Q: An arginine, flanked by leucines, prolines and acidic side chains, marks this site on a bacterial HEPN domain-containing protein.

The target sequence is: MSFDWSQYLNLAKELTDQPTTPANQEAKLRDAISRSYYAAFILARNYLRDQEGISIPKISDAHRYVWEQFKLNPHPQRQLIANNLKRLRAYRNQADYVDKFPGLAGATIIALDLSEEVISILSNL

The starting minibinder, 67 residues long, is: NEEELRKLDKILARLLKRWKMLKKRLHRMAASDDVDLAEFKRVLARLNRVDDQINEVMRRQQEVKQQ

The two are predicted to dock like this:
Amino acid sequence: MSFDWSQYLNLAKELTDQPTTPANQEAKLRDAISRSYYAAFILARNYLRDQEGISIPKISDAHRYVWEQFKLNPHPQRQLIANNLKRLRAYRNQADYVDKFPGLAGATIIALDLSEEVISILSNL
Amino acid sequence: NEEELRKLDKILARLLKRWKMLKKRLHRMAASDDVDLAEFKRVLARLNRVDDQINEVMRRQQEVKQQ
């Protein structure tokens, strides 16, 4: 039984709903953004591997490779996935590595929506 | 620096509004059985340009805050 990576999106939603102190709340929102990205990214990677037989490189650029496979396909649903993955990754980079994140609450709401859209599109491809 | 950050915040808010509008339009177009692929590509190109502008503003915000 393999892990259901959509559970990362469920965790992200739970992190945004918990009452907490302001300082802990920022950490939870940053983690929700990160989990939102990884849920979408890994499910997209698995779709390419399992449904399209694409060999995913083991190199450090797996994130770019997955994004490129969707970006290069002109099908509108694939373009939406690519756009969402790129925006999610930009927010994840800010959440994981940048000390100050203005607009964090708004970015978190956007990240949850974008992640859910990727997962929904993937399930209907 | 505070004045520049205030200007950047206003620019970012405007860009995110445009980004959300274009995203909704693209979503509706992609769900249509009869999507006009040429128009979809044009709207997508607009979204991509707005997305690049958002990333540049975010990068500039980080630079100003490090000062």
């Amino acid at each position: 039984m393999s892990f259901d990576w959509s559970q990362y999106l469920n965790l992200a939603k739970e992190l945004t709903d918990q009452p907490t102190t302001p300082a802990n709340q920022e950490a939870k929102l940053r983690d929700a953004i990160s989990r939102s990205y990884y849920a979408a990214f890994i499910l997209a990677r698995n779709y390419l591997r399992d449904q399209e037989g694409i060999s995913i490189p083991k190199i450090s650029d797996a994130h770019r490779y997955v994004w490129e496979q969707f970006k290069l396909n002109p099908h509108p649903q694939r373009q939406l996935i690519a756009n969402n993955l790129k925006r999610l990754r930009a927010y994840r980079n800010q959440a994981d590595y940048v000390d100050k994140f203005p607009g964090l609450a708004g970015a978190t709401i956007i990240a949850l929506d974008l992640s859910e859209e990727v997962i929904s599109i993937l399930s209907n491809l | 620096n505070e004045e520049e950050l205030r200007k950047l915040d206003k620019i970012l808010a405007r860009l995110l509004k445009r980004w959300k509008m274009l995203k909704k339009r693209l979503h509706r177009m992609a769900a249509s059985d009869d999507v006009d692929l040429a128009e979809f590509k044009r709207v997508l190109a607009r979204l991509n340009r707005v997305d690049d502008q958002i990333n540049e503003v975010m990068r500039r915000q980080q630079e100003v805050k490090q000062q």

How do they meet?

A: The binder uses two helices. On the first, W19 lies against that arginine, target R87, while K23 and H27 reach target E117. On the second, F40 rests on target P76, and D51 pairs with target R87. Every structure and effect on binding here comes from computation, with no experiment behind it.

Q: The start is our working design. What does A to E at position 30 do?

A: Predicted affinity stays about level, so the mutation is not kept. This first-helix residue trades contact with target P76 for neighbouring Q77. Binder L37 also leaves P76 while binder K41 meets target Q79, so gains and losses may cancel.

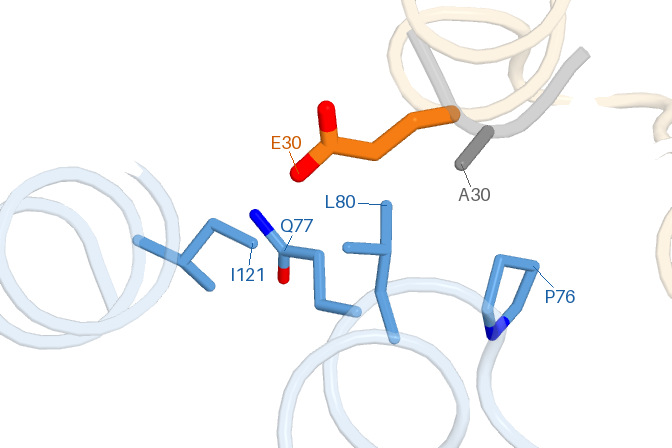
A to E at position 30, with the old side chain gray, the new one orange, and target P76, Q77, L80 and I121 blue. Throughout, dashed lines are the polar contacts of just the one model drawn; the discussion ignores those that don't recur across predictions.

Q: What about F to N at position 40 with I to P at position 54?

A: Computed binding goes down sharply, and the variant has no reliable placement on the target. Asparagine removes the ring that covers target P76. Binder I54 only grazes target R87, but proline could disrupt the second helix. Either mutation might be responsible.

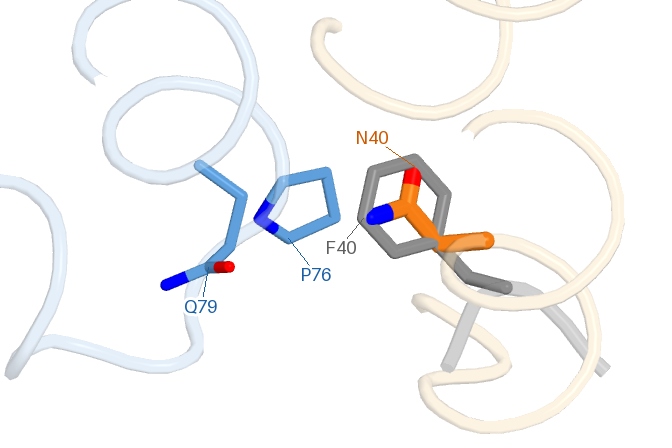
F to N at position 40, beside target P76 and Q79.

Q: And L to Q at position 16 with A to G at position 38?

A: The pair comes out far behind in the prediction, with its docking uncertain. Binder L16 only brushes target Y91 and I110, and binder A38 makes no lasting contact, so the interface explains little. Losing a hydrophobic side chain or adding a flexible glycine may unsettle the binder's fold.

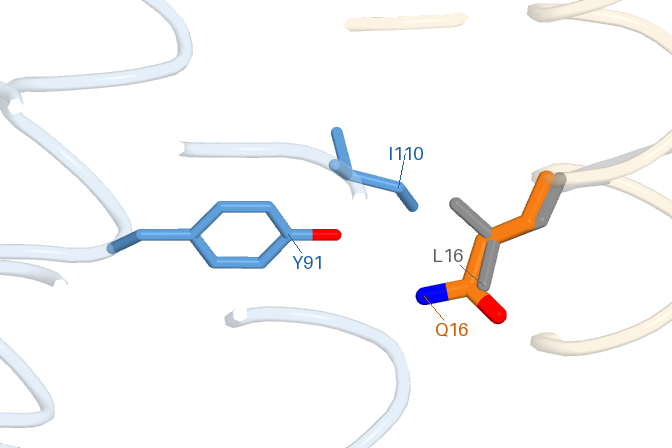
L to Q at position 16, overlaid on the earlier design's pose, near target Y91 and I110.

Q: How does H to R at position 27 fare?

A: It is expected to enhance affinity, and it enters the working design. Histidine hydrogen-bonds to target E117, whereas the longer, dependably positive arginine forms a salt bridge, which probably suits that acid better. Elsewhere, binder L26, D51 and M58 settle against target L80, R87 and G103, respectively.

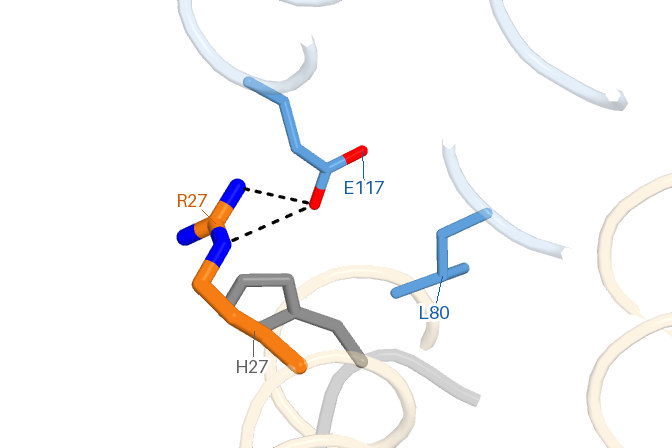
H to R at position 27, with target L80 and E117.

Q: What follows from L to M at position 26 plus N to S at position 48?

A: Predicted affinity falls steeply, and no trustworthy arrangement emerges. In the working design, L26 touches target L80 and N48 hydrogen-bonds to target N83. Methionine may fit less snugly, or serine may fall short, but the trial cannot separate them.

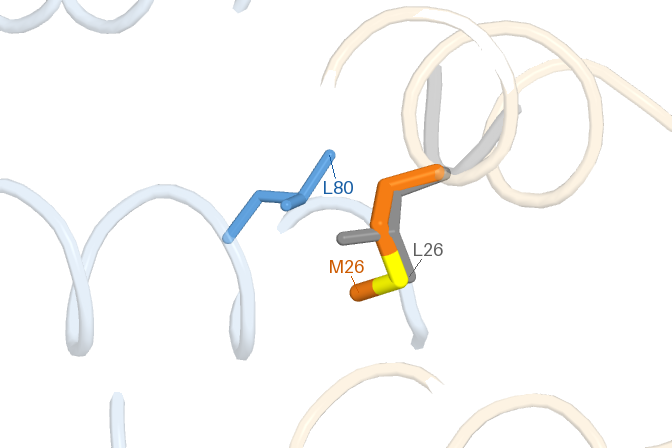
L to M at position 26, next to target L80.

Q: Near the end of the second helix, what does Q to Y at position 62 do?

A: It is predicted to strengthen binding greatly, and it is carried forward. Glutamine contacts target P102, while tyrosine spans both P102 and K100. Its flat ring plausibly offers a broad surface for the proline and the lysine's hydrocarbon stem in this target loop.

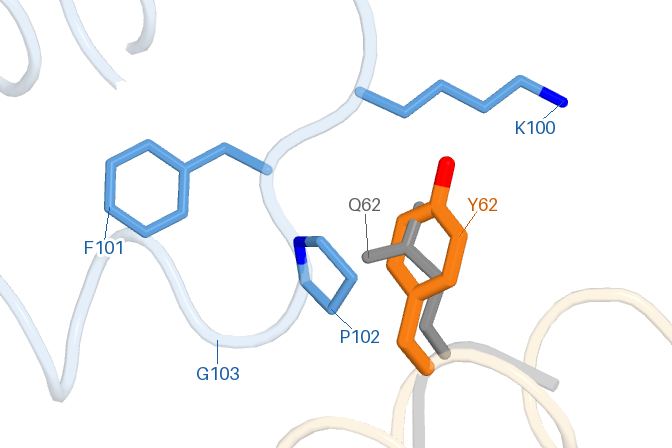
Q to Y at position 62, by target K100, F101, P102 and G103.

Q: And Y to K at position 62?

A: Computed binding drops a long way, so tyrosine stays. Lysine still touches target P102 but loses target K100. That supports a role for the ring, and a positive charge may also be unwelcome near another lysine.

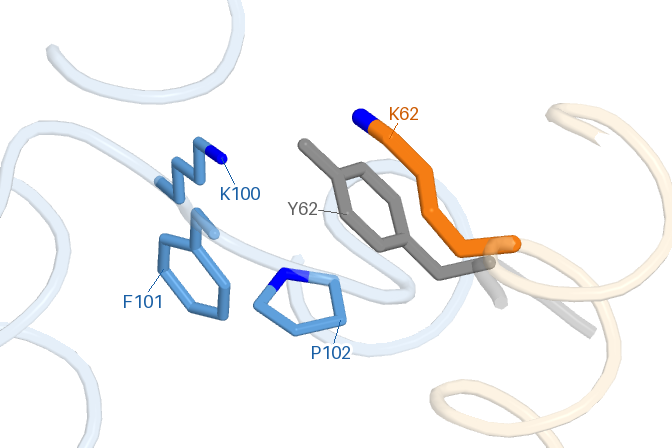
Y to K at position 62, by target K100, F101 and P102.

Q: What happens with N to V at position 48?

A: This is expected to reduce affinity. In the working design, N48 hydrogen-bonds to target N83 and R87 from the middle of the second helix. Valine's side chain cannot make such bonds and merely skims N83, suggesting that this spot prefers a polar partner.

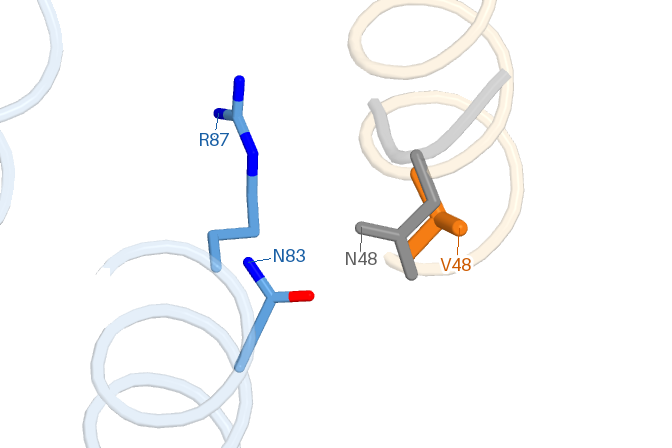
N to V at position 48, facing target N83 and R87.

Q: How about F to M at position 40?

A: Predicted affinity falls markedly. Phenylalanine now lies across target P76, Q79 and L80, and methionine gives up Q79. Binder R27 and D51 also lose packing, although other contacts appear. Hydrophobicity alone seems insufficient here, and the ring's shape probably matters.

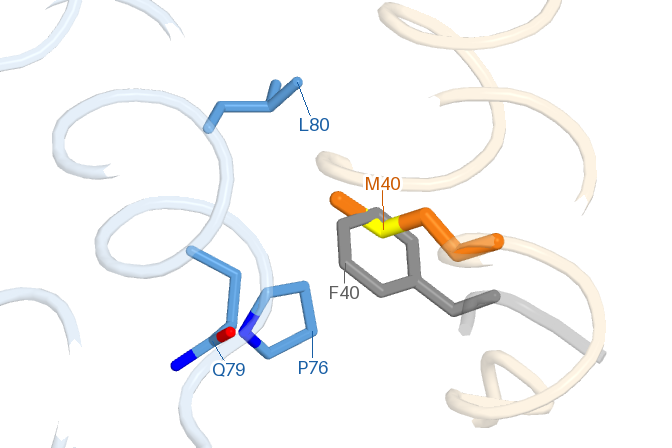
F to M at position 40, among target P76, Q79 and L80.

Q: Suppose R to K at position 27 accompanies F to M at position 40?

A: That combination also lands far behind the working design in the prediction. Lysine keeps the charge but has no steady hold on target E117, and methionine this time misses target L80. Since the methionine is so costly alone, lysine's share is unclear.

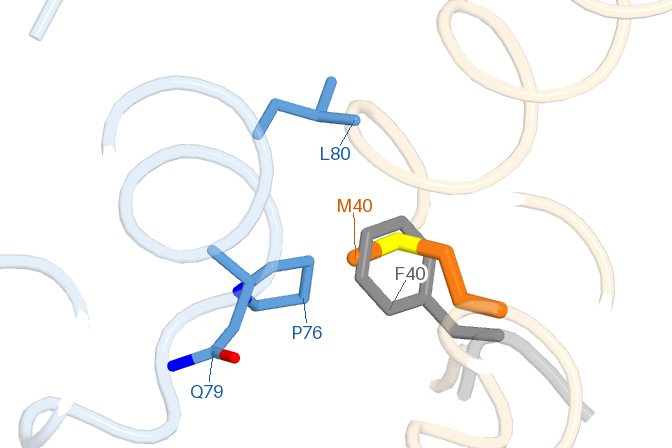
F to M at position 40 in the paired variant, with target P76, Q79 and L80.

Q: What does R to V at position 27 do by itself?

A: It is predicted to weaken binding. Short, uncharged valine scarcely reaches target L80 and E117, and the salt bridge to E117 disappears. Reach and charge both appear useful here.

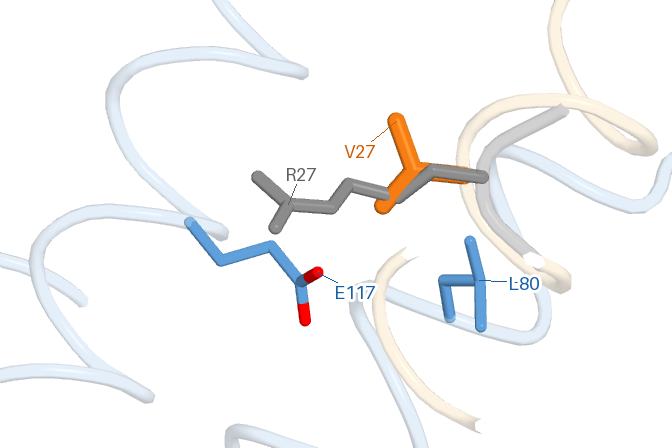
R to V at position 27, opposite target L80 and E117.

Q: And L to Q at position 44 together with I to E at position 54?

A: Computed binding goes down substantially. Glutamine replaces leucine's packing against target N83 with hydrogen bonds to Q79 and N83, and glutamate exchanges a faint touch on target I110 for a salt bridge to R87. However, the binder shifts, and its W19 and L26 lose contact with target D113 and L80, respectively. New polar bonds may come at the expense of overall fit, though neither mutation can be singled out.

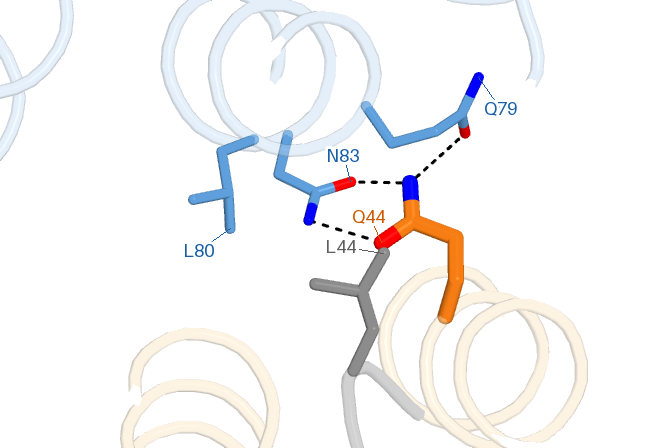
L to Q at position 44, near target Q79, L80 and N83.

Q: What about R to E at position 18 with M to F at position 58?

A: Predicted affinity rises, and both join the working design. Methionine touches target G103 and G106, while phenylalanine also covers P102, A107 and I110. Glycine and alanine leave room for a ring to lie close. Binder position 18 has no stable target contact either way, so phenylalanine is the likelier contributor, but it is not tested alone.

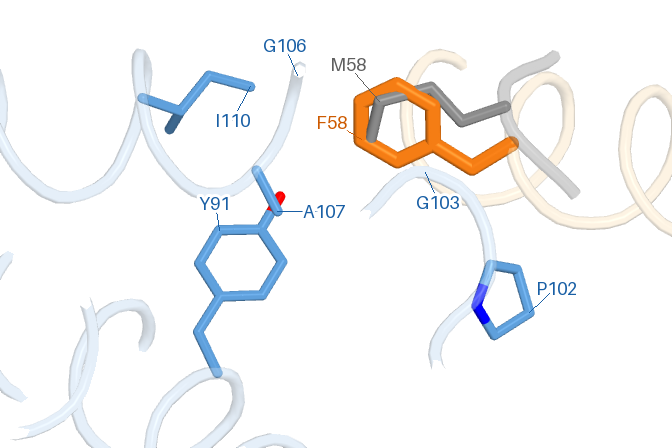
M to F at position 58, with target Y91, P102, G103, G106, A107 and I110.

Q: Back on the first helix, how does W to N at position 19 fare?

A: It comes out behind in the prediction. Tryptophan in the working design stretches over target I110, D113 and L114, while asparagine holds none of them, presumably being too small. Binder K23 also swaps target N84 and E117 for D113.

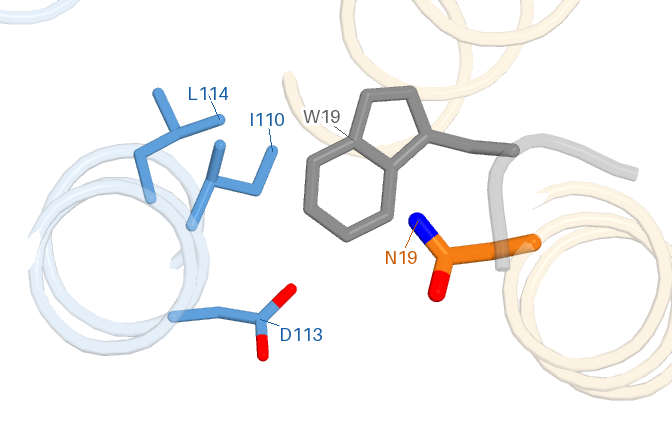
W to N at position 19, across from target I110, D113 and L114.

Q: What is the effect of F to V at position 40?

A: It is expected to reduce affinity considerably. Valine retains target P76 but loses Q79 and L80, and binder W19, K23 and R27 shed contacts too. As with methionine, this suggests that the ring helps seat both helices.

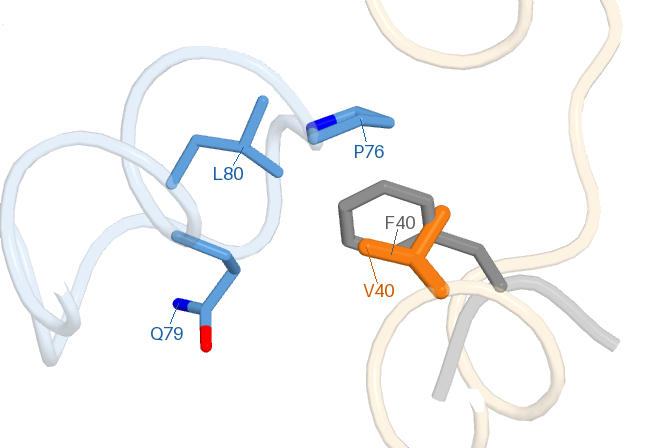
F to V at position 40, alongside target P76, Q79 and L80.

Q: And K to E at position 23?

A: Computed binding goes down. Lysine hydrogen-bonds to target N84 and forms a salt bridge with target E117. Glutamate loses both and sits against E117, where the like charges probably repel. A new salt bridge from binder K20 to target D113 apparently does not compensate.

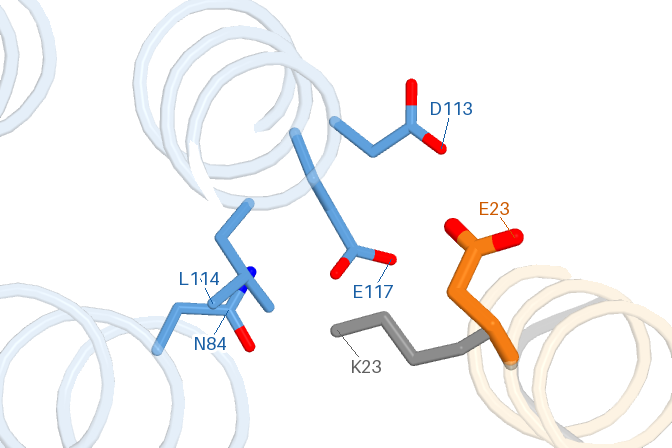
K to E at position 23, with target N84, D113, L114 and E117.

Q: What does F to W at position 58 bring?

A: Predicted affinity is essentially unchanged, so phenylalanine remains. Tryptophan covers the same patch and adds target Y91. The larger ring seems to fit, but the contacts do not explain why it gains nothing.

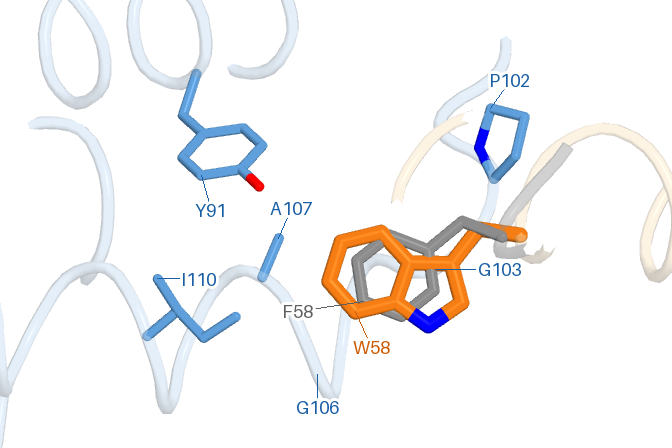
F to W at position 58, amid target Y91, P102, G103, G106, A107 and I110.

Q: Which design is best overall?

A: It carries R to E at position 18, H to R at position 27, M to F at position 58 and Q to Y at position 62. It comes out far ahead of the start in the prediction, with a confidently modelled interface.

Its sequence is: NEEELRKLDKILARLLKEWKMLKKRLRRMAASDDVDLAEFKRVLARLNRVDDQINEVFRRQYEVKQQ

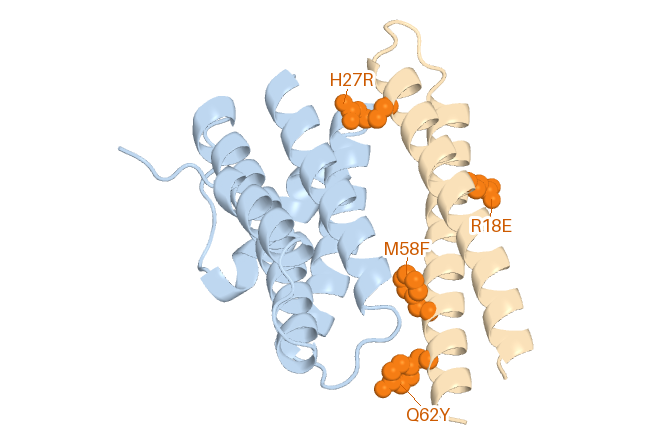
The whole final complex, with the target pale blue, the binder pale orange and side chains that differ from the start as orange spheres.

Q: What does this target want from a binder?

A: The predictions favor aromatic rings at both ends of the interface: binder F40 on target P76, Q79 and L80, and binder Y62 on target K100 and P102. Between them, they favor binder W19 over target I110 and L114, and phenylalanine or tryptophan at position 58 against the target's glycine-rich patch.

They also favor matched polar chemistry, with positive binder K23 and R27 facing target E117 and binder N48 hydrogen-bonding to target N83 and R87. Binder D51 and D52 pair with R87 in the model, though neither is varied.

They disfavor giving up the rings at binder positions 19, 40 and 62, an acid at 23, and valine at 27 or 48. Proline or glycine within the helices, and polar replacements for binder L44 and I54, also look risky, although that evidence comes only from paired mutations.